# Designing a minibinder against YbeY

The target is YbeY, a bacterial endoribonuclease.

Target sequence: MLKINFNKRVKCSWTSGRIKKVFNIISSRIKISGELEINIVGEKEIKDLNFRYRKKNKVTDVLSFAWQEDSVVKTKNLGQIYICYPQIERQAKEFKVLVEEEFVRMLTHGFLHIIGYNHEKNKDAKKMFKIQEEVVGEVFKN

Starting design: MPRLPGGYQLRAFLKFDGVPVAVYEKDSDEPVEVLIRVYDEDGNILAEYRALVDDPIEEAYEIALEAYERWVREQ

Predicted structure:
Amino acid sequence: MLKINFNKRVKCSWTSGRIKKVFNIISSRIKISGELEINIVGEKEIKDLNFRYRKKNKVTDVLSFAWQEDSVVKTKNLGQIYICYPQIERQAKEFKVLVEEEFVRMLTHGFLHIIGYNHEKNKDAKKMFKIQEEVVGEVFKN
Amino acid sequence: MPRLPGGYQLRAFLKFDGVPVAVYEKDSDEPVEVLIRVYDEDGNILAEYRALVDDPIEEAYEIALEAYERWVREQ
């Protein structure tokens, strides 16, 4: 069972219920349990985090933090995702896609990173692609 | 304590004439490395390119388009 702790610090249409629906779709494709923190933030907060953790004094779109223990103790905490909503809006406009589509794609990708998927492995890359695009497609179907 | 998972972070996922192209940023010192992949509709990797960039967020669209055009030329 996946527990979602949702925090919103900027105005946007996303709610805890909408986030949980996205993760219900993800959970139909990936069996995982634990706690996940989702934060929708503004440019100042994500720039500060990006500087603190990546040493880059710039706005970014998503930061994902995985719980990393040397596997001695099983943890309930999977990690945290921070999404900068103003940046997602700008990307969606540039890419000519819906803001909600870009948000869901980035959220899904950040989650897959947290649970250990790795782009450099061809098997993982294909699986990440399929999960990502199936989740986006299902969220926005009629 | 949670840490960045490492590897590459998605910066763009675009379709050019129905062809998916993704740009991933590696968490690295300057210059920043990006990985660009051209996929088929089933998620198989058709081409893979690497580049060094100043700002992967601002450059993501142009990098994806250039990779797509290169892939087209190589067909």

The starting design is a 75-residue minibinder. Its first strand runs beside target Phe65 to Gln68, with a backbone hydrogen bond from binder Arg3 to target Ala66. Its second strand lies across target Phe95, Arg105, His109 and Phe129, and its helix meets target Thr60 and Glu94.

All structures and binding effects here come from computation rather than measurement. Substitutions are always in the binder, and each variant is compared with the parent sequence, the best design up to that point.

## Arg11Tyr + Asp55Asn

If Arg11Tyr + Asp55Asn were made, would binding suffer?

Prediction: Yes, badly. Binder Arg11 forms a salt bridge with target Asp61 and a hydrogen bond with Thr60, while binder Asp55 only grazes target Lys58. The variant cannot be placed reliably, perhaps because tyrosine lacks the charge to pair with Asp61.

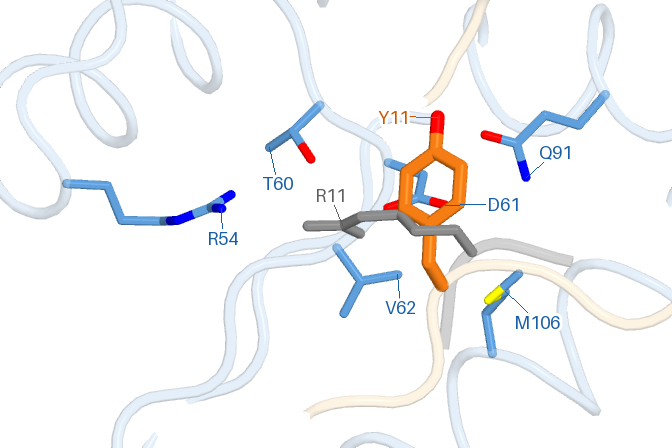
Arg11Tyr overlaid near target Arg54, Thr60 and Asp61, with the old side chain gray, the new one orange and target residues blue. Here and below, any dashes link polar atoms that lie close in one sampled model; the text goes by what most predictions agree on, which may be fewer bonds.

## Leu4Lys + Asp55His

Assess whether Leu4Lys + Asp55His is likely to gain or lose affinity.

Prediction: Likely to lose a great deal. Binder Leu4, in the first strand, nestles against target Tyr53, Arg54 and Phe65. No clear binding mode survives; a positive charge plausibly suits this partly aromatic patch poorly, though the loop substitution may contribute.

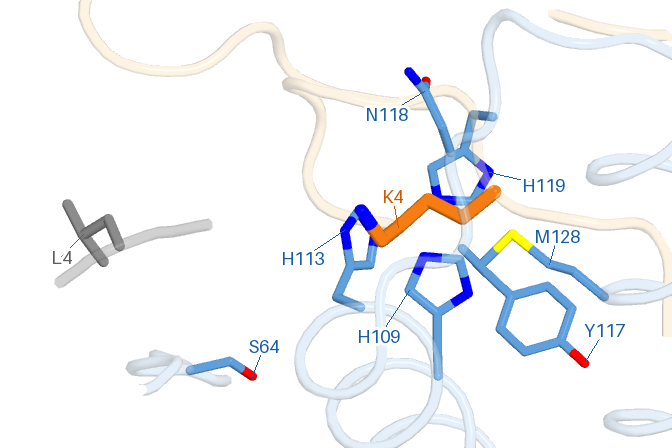
Leu4Lys overlaid on the parent's pose, with target Ser64, His109 and His113.

## Pro20Leu + Asp27Pro + Asp40Met

Does Pro20Leu + Asp27Pro + Asp40Met favour binding or disfavour it?

Prediction: Strongly disfavours it. Binder Pro20 rests on target Phe129, which binder Asp40 brushes, and binder Asp27 pairs with target Arg54. Proline cannot keep that salt bridge, and moving prolines may strain the fold. The variant's placement is uncertain.

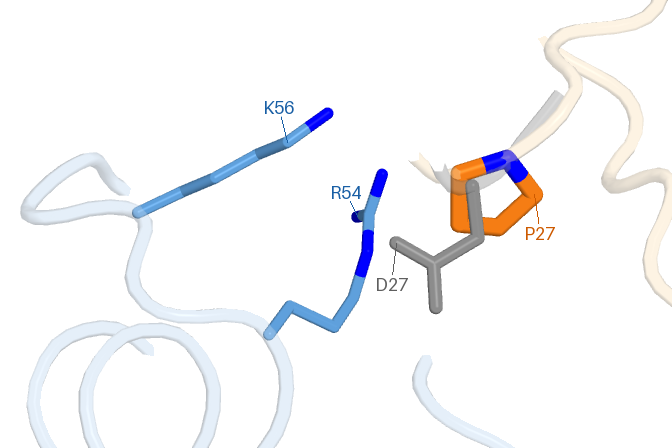
Asp27Pro overlaid beside target Arg54 and Lys56.

## Pro2Leu + Arg3Lys + Tyr8Trp

With Pro2Leu + Arg3Lys + Tyr8Trp, is binding tightened or loosened?

Prediction: Tightened, by the look of it. Binder Leu2 keeps proline's contacts with target Phe65 and Trp67 and also reaches Gly79 and Gln80. Binder Lys3 behaves as arginine does, while Trp8 adds contact with target His119 and a hydrogen bond to Glu120. Binder Met1 gains a backbone bond to target Gln68. Longer strand pairing and broader coverage may both help. This becomes the parent sequence.

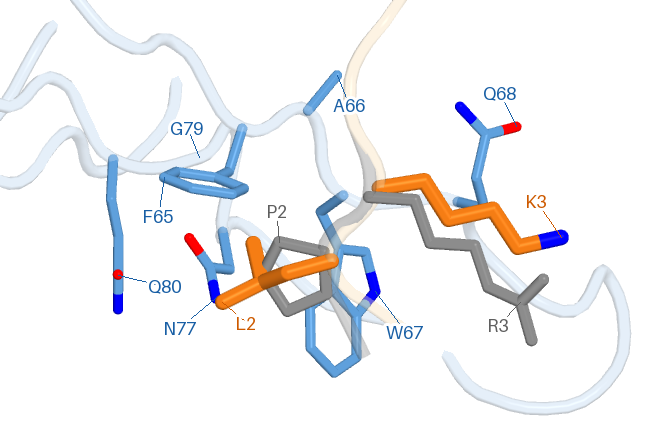
Pro2Leu + Arg3Lys beside target Phe65, Ala66, Trp67 and Gln68.

## Gly7Lys + Ile57Phe

Does Gly7Lys + Ile57Phe retain less affinity than the parent sequence?

Prediction: Yes, it retains less. Binder Lys7 merely skims target Glu120. In the binder's helix, Phe57 extends from target Thr60 to Asp61 and Gln87, but binder Leu10 loses target Arg105 and its backbone bond to His109. The bulkier ring may shift how the binder sits.

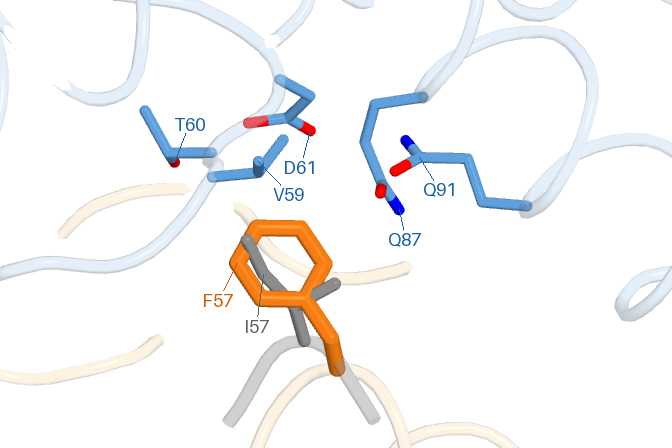
Ile57Phe near target Thr60, Asp61 and Gln87.

## Pro5Ile + Val32Glu + Ile57Phe

Say what Pro5Ile + Val32Glu + Ile57Phe does to the interaction.

Prediction: Nothing notable; it holds. Binder Ile5 gains backbone bonds to target Arg54 and Ser64, and binder Glu32 pairs with target Lys56 and Lys58. Phe57 again comes with the same losses at Leu10, so gains and losses may cancel. The parent sequence stays.

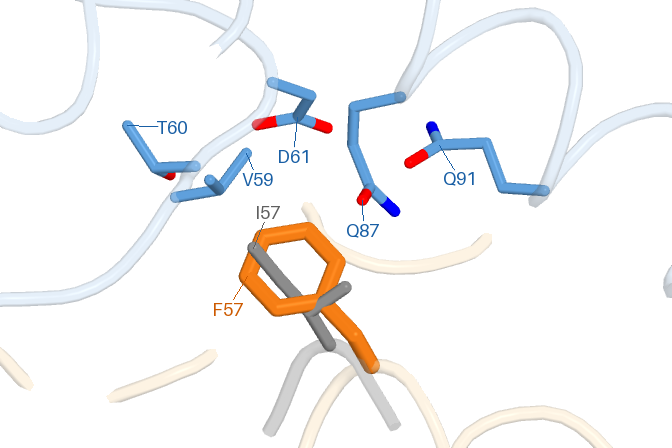
Ile57Phe in this variant, with target Val59, Thr60, Asp61 and Gln87.

## Phe13Leu + Asp40Glu

If Phe13Leu + Asp40Glu were made, would binding suffer?

Prediction: Yes, severely. Binder Phe13, on the second strand, spans target Arg105, Phe129 and Glu133, whereas Asp40 is peripheral. The model finds no dependable arrangement, possibly because leucine lacks a flat ring to lay against arginine and phenylalanine.

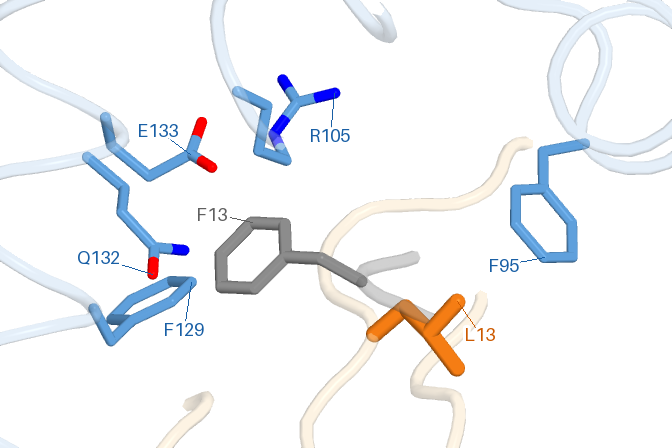
Phe13Leu among target Arg105, Phe129 and Glu133.

## Leu14Phe + Asp55Glu

Assess whether Leu14Phe + Asp55Glu is likely to gain or lose affinity.

Prediction: Likely to lose heavily. Binder Leu14 leans on target Phe95, and a rigid ring may not fit there. Glu55 preserves the loop's charge, but without a trustworthy complex neither substitution can be singled out.

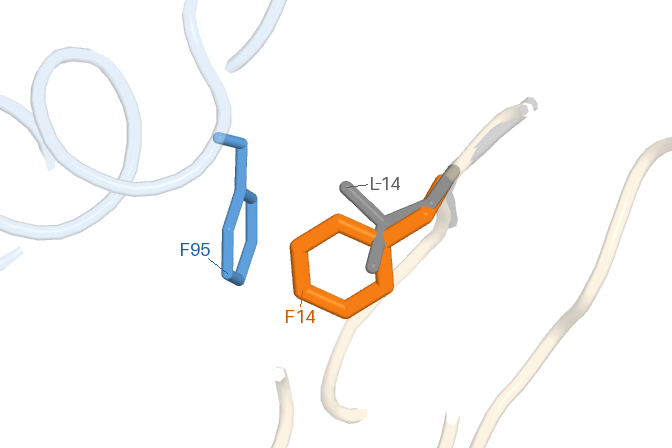
Leu14Phe overlaid beside target Phe95.

## Phe13Leu + Glu41Ala + Asp42Ser

Does Phe13Leu + Glu41Ala + Asp42Ser favour binding or disfavour it?

Prediction: Sharply disfavours it. Binder Glu41 and Asp42 make only glancing contact around target Phe129. Placement again becomes unreliable, and this second loss involving Phe13Leu suggests that the ring matters.

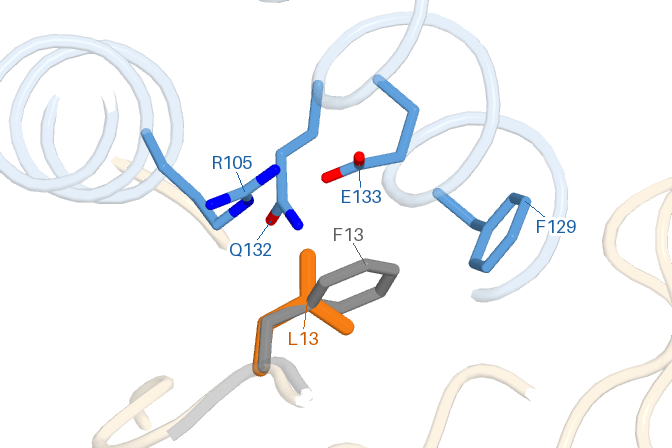
Phe13Leu overlaid near target Arg105, Phe129 and Gln132.

## Leu2Phe + Lys3Arg + Gln9Leu

With Leu2Phe + Lys3Arg + Gln9Leu, is binding tightened or loosened?

Prediction: Much loosened, it appears. Arginine restores the starting residue, so suspicion falls elsewhere. Binder Phe2 may crowd target Phe65 and Trp67, or Leu9 may suit the edge near target His109 and His113 less than polar glutamine. No settled pose distinguishes these possibilities.

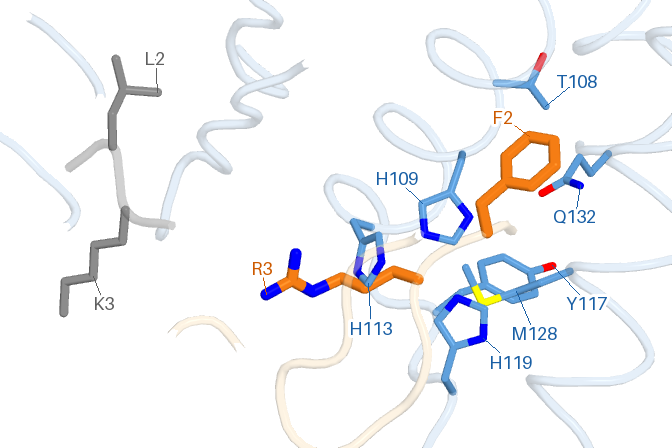
Leu2Phe + Lys3Arg overlaid on the parent's pose, with target His109, His113 and Tyr117.

## Arg11Lys + Tyr61Phe

Does Arg11Lys + Tyr61Phe retain less affinity than the parent sequence?

Prediction: Yes, far less, and its position is unresolved. Lysine keeps the charge but may not reproduce arginine's forked grip near target Thr60 and Asp61. Binder Tyr61, against target Glu94 and Phe95, also loses its hydroxyl.

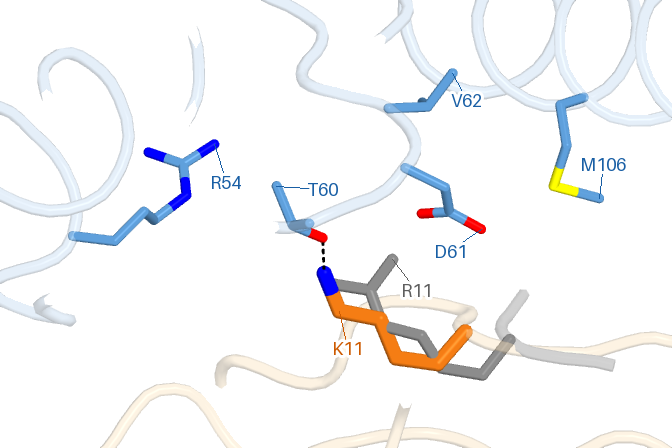
Arg11Lys near target Arg54, Thr60 and Asp61.

## Glu41Tyr + Ala60Tyr

Say what Glu41Tyr + Ala60Tyr does to the interaction.

Prediction: It loosens it greatly, leaving no credible complex. Binder Glu41 hardly meets target Phe129 and Ala60 has no lasting target contact, so contacts do not explain this. Tyrosine might overfill the space around the binder's helix.

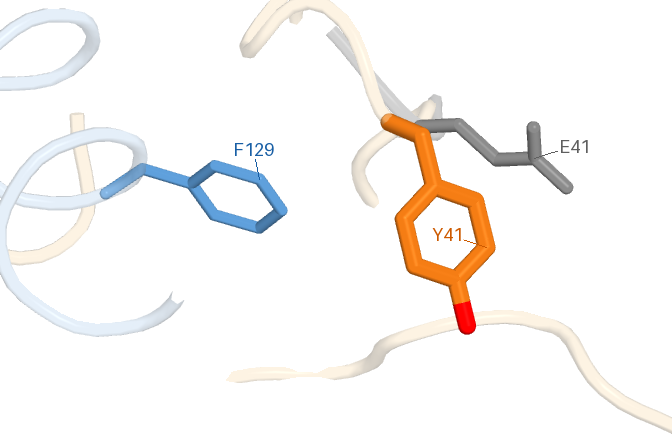
Glu41Tyr overlaid beside target Phe129.

## Met1Thr + Glu25Met + Asp55Phe

If Met1Thr + Glu25Met + Asp55Phe were made, would binding suffer?

Prediction: Yes, considerably. Binder Met1 bonds to target Gln68 through its backbone, which threonine could also do. The other substitutions remove negative charge near target Arg54, Lys56 and Lys58, a possible reason the variant has no convincing placement.

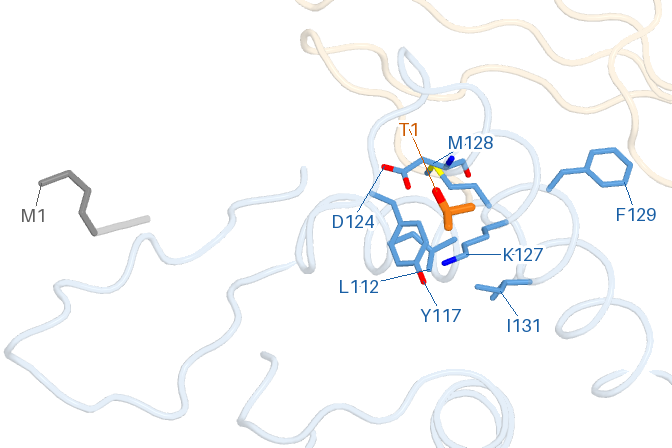
Met1Thr overlaid on the parent's pose, with target Tyr117, Met128 and Phe129.

## Lys3Arg + Pro5Val

Assess whether Lys3Arg + Pro5Val is likely to gain or lose affinity.

Prediction: Likely to gain. Position 3 keeps its contacts. Binder Val5 retains target His113, adds Phe65, Ala66 and Ile114, and forms a backbone bond with Ser64. Unlike proline, valine has an amide hydrogen to donate, which probably extends the strand pairing. Although binder Leu10 and Arg11 lose hydrogen bonds, this becomes the parent sequence.

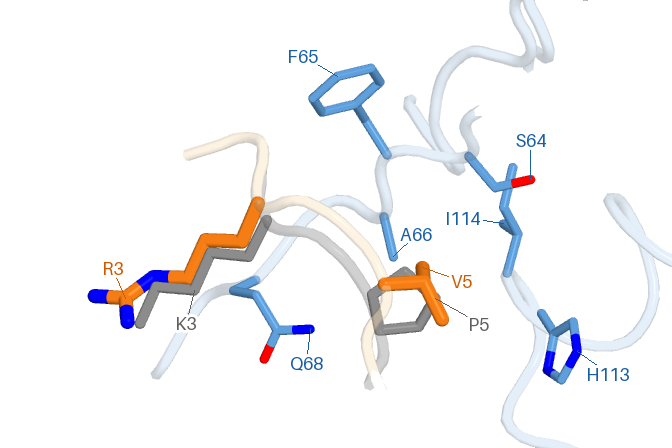
Lys3Arg + Pro5Val along target Ser64, Ala66, Gln68 and His113.

## Arg37Lys + Asp40Pro

Does Arg37Lys + Asp40Pro favour binding or disfavour it?

Prediction: Disfavours it markedly. Binder Arg37, on the fourth strand, hydrogen-bonds to the backbone of target His119; lysine here only brushes Ala125. Binder Pro40 gives up a faint contact with target Phe129 and may distort its loop.

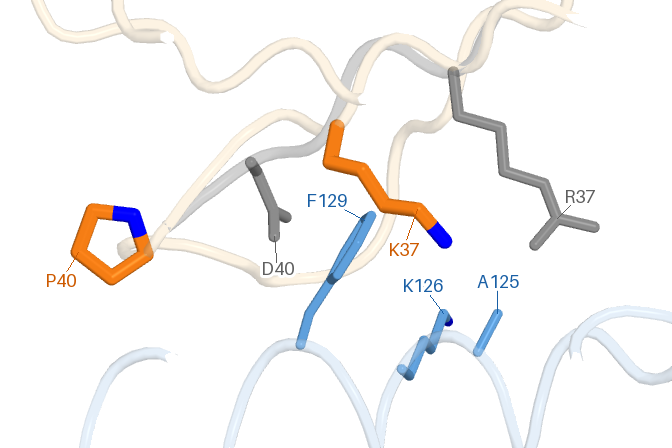
Arg37Lys + Asp40Pro near target Ala125, Lys126 and Phe129, with the parent overlaid on the new pose.

## Leu4Ile + Arg11Glu + Ala12Leu

With Leu4Ile + Arg11Glu + Ala12Leu, is binding tightened or loosened?

Prediction: Drastically loosened, with no well-defined complex. Binder Glu11 would put negative charge beside target Asp61, Ile4 reshapes the contact with target Leu63 and Phe65, and Leu12 adds bulk against target Phe95. Any could contribute.

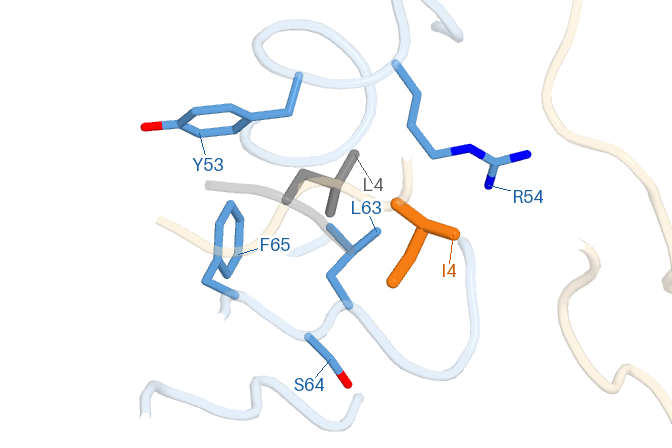
Leu4Ile overlaid among target Tyr53, Arg54, Leu63 and Phe65.

## Arg3Tyr + Glu25Ala

Does Arg3Tyr + Glu25Ala retain less affinity than the parent sequence?

Prediction: No, about the same. Binder Tyr3 keeps the backbone bond to target Ala66 and adds contact with Trp67. Ala25 gives up salt bridging to target Arg54 and Lys56, which is either dispensable or offset by the tyrosine. The parent sequence stays.

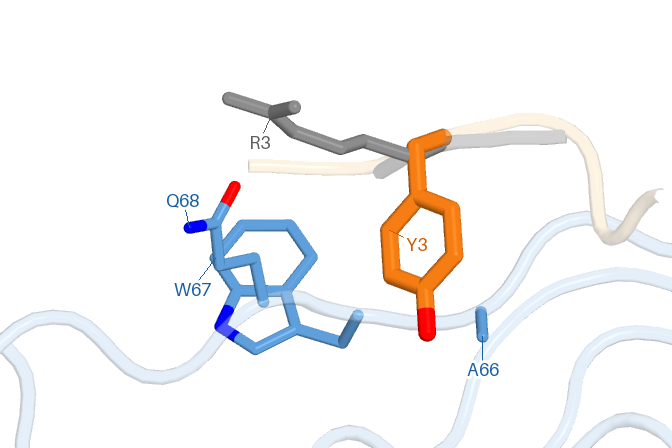
Arg3Tyr beside target Ala66, Trp67 and Gln68.

## Arg37Lys + Gly43Phe

Say what Arg37Lys + Gly43Phe does to the interaction.

Prediction: It tightens it. Where binder Gly43 scarcely reaches the target, phenylalanine lies against target Lys126, Phe129, Lys130 and Glu133, whose ring and long side chains offer nonpolar surface. Binder Lys37 now hydrogen-bonds to target Asn122. Since Arg37Lys also appears in a much poorer variant, the new ring is the likelier, though unproven, cause. Both substitutions are kept.

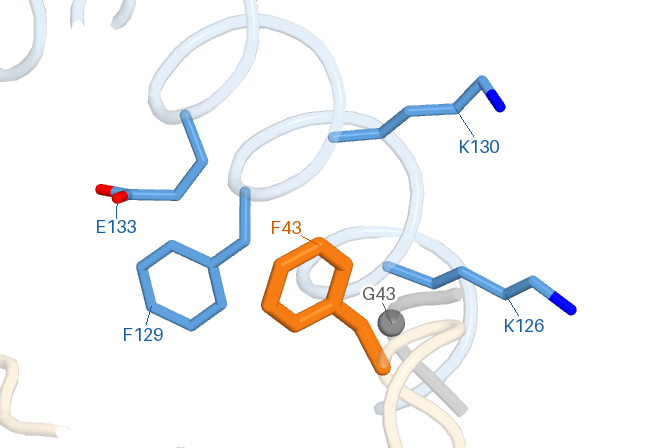
Gly43Phe against target Lys126, Phe129, Lys130 and Glu133.

## The resulting design

The best design carries Pro2Leu + Pro5Val + Tyr8Trp + Arg37Lys + Gly43Phe. It is predicted to bind far better than the start, with a confidently modelled interface.

Final sequence: MLRLVGGWQLRAFLKFDGVPVAVYEKDSDEPVEVLIKVYDEDFNILAEYRALVDDPIEEAYEIALEAYERWVREQ

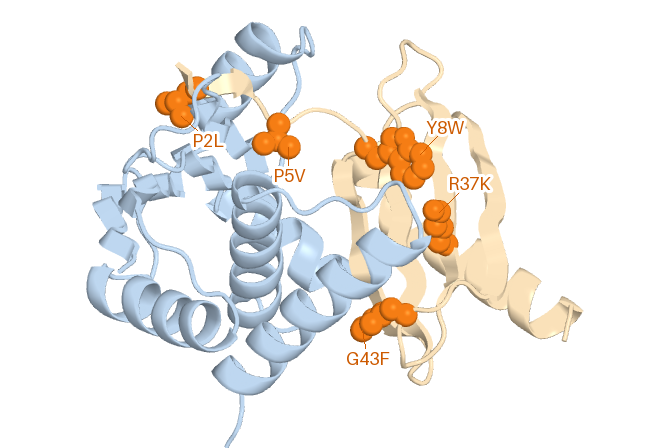
The final complex, with the target pale blue, the binder pale orange and changed side chains as orange spheres.

## What this target wants

The predictions favour a first strand that pairs backbone to backbone with target Ser64, Ala66 and Gln68, carrying leucine at binder positions 2 and 4 and valine at 5. Position 3 accepts arginine, lysine or tyrosine.

They also favour aromatic rings at binder positions 13 and 43 around target Phe129, tryptophan at 8 beside target Glu120, and arginine at 11 facing target Asp61. Binder Ala12, Leu14 and Tyr61 cover target Phe95.

The computed losses argue against replacing binder Arg11 or Phe13, adding charge at 4, enlarging 12, 14 or 60, and introducing proline at 27 or 40. Because every variant combines substitutions, each of these position-specific lessons remains an inference.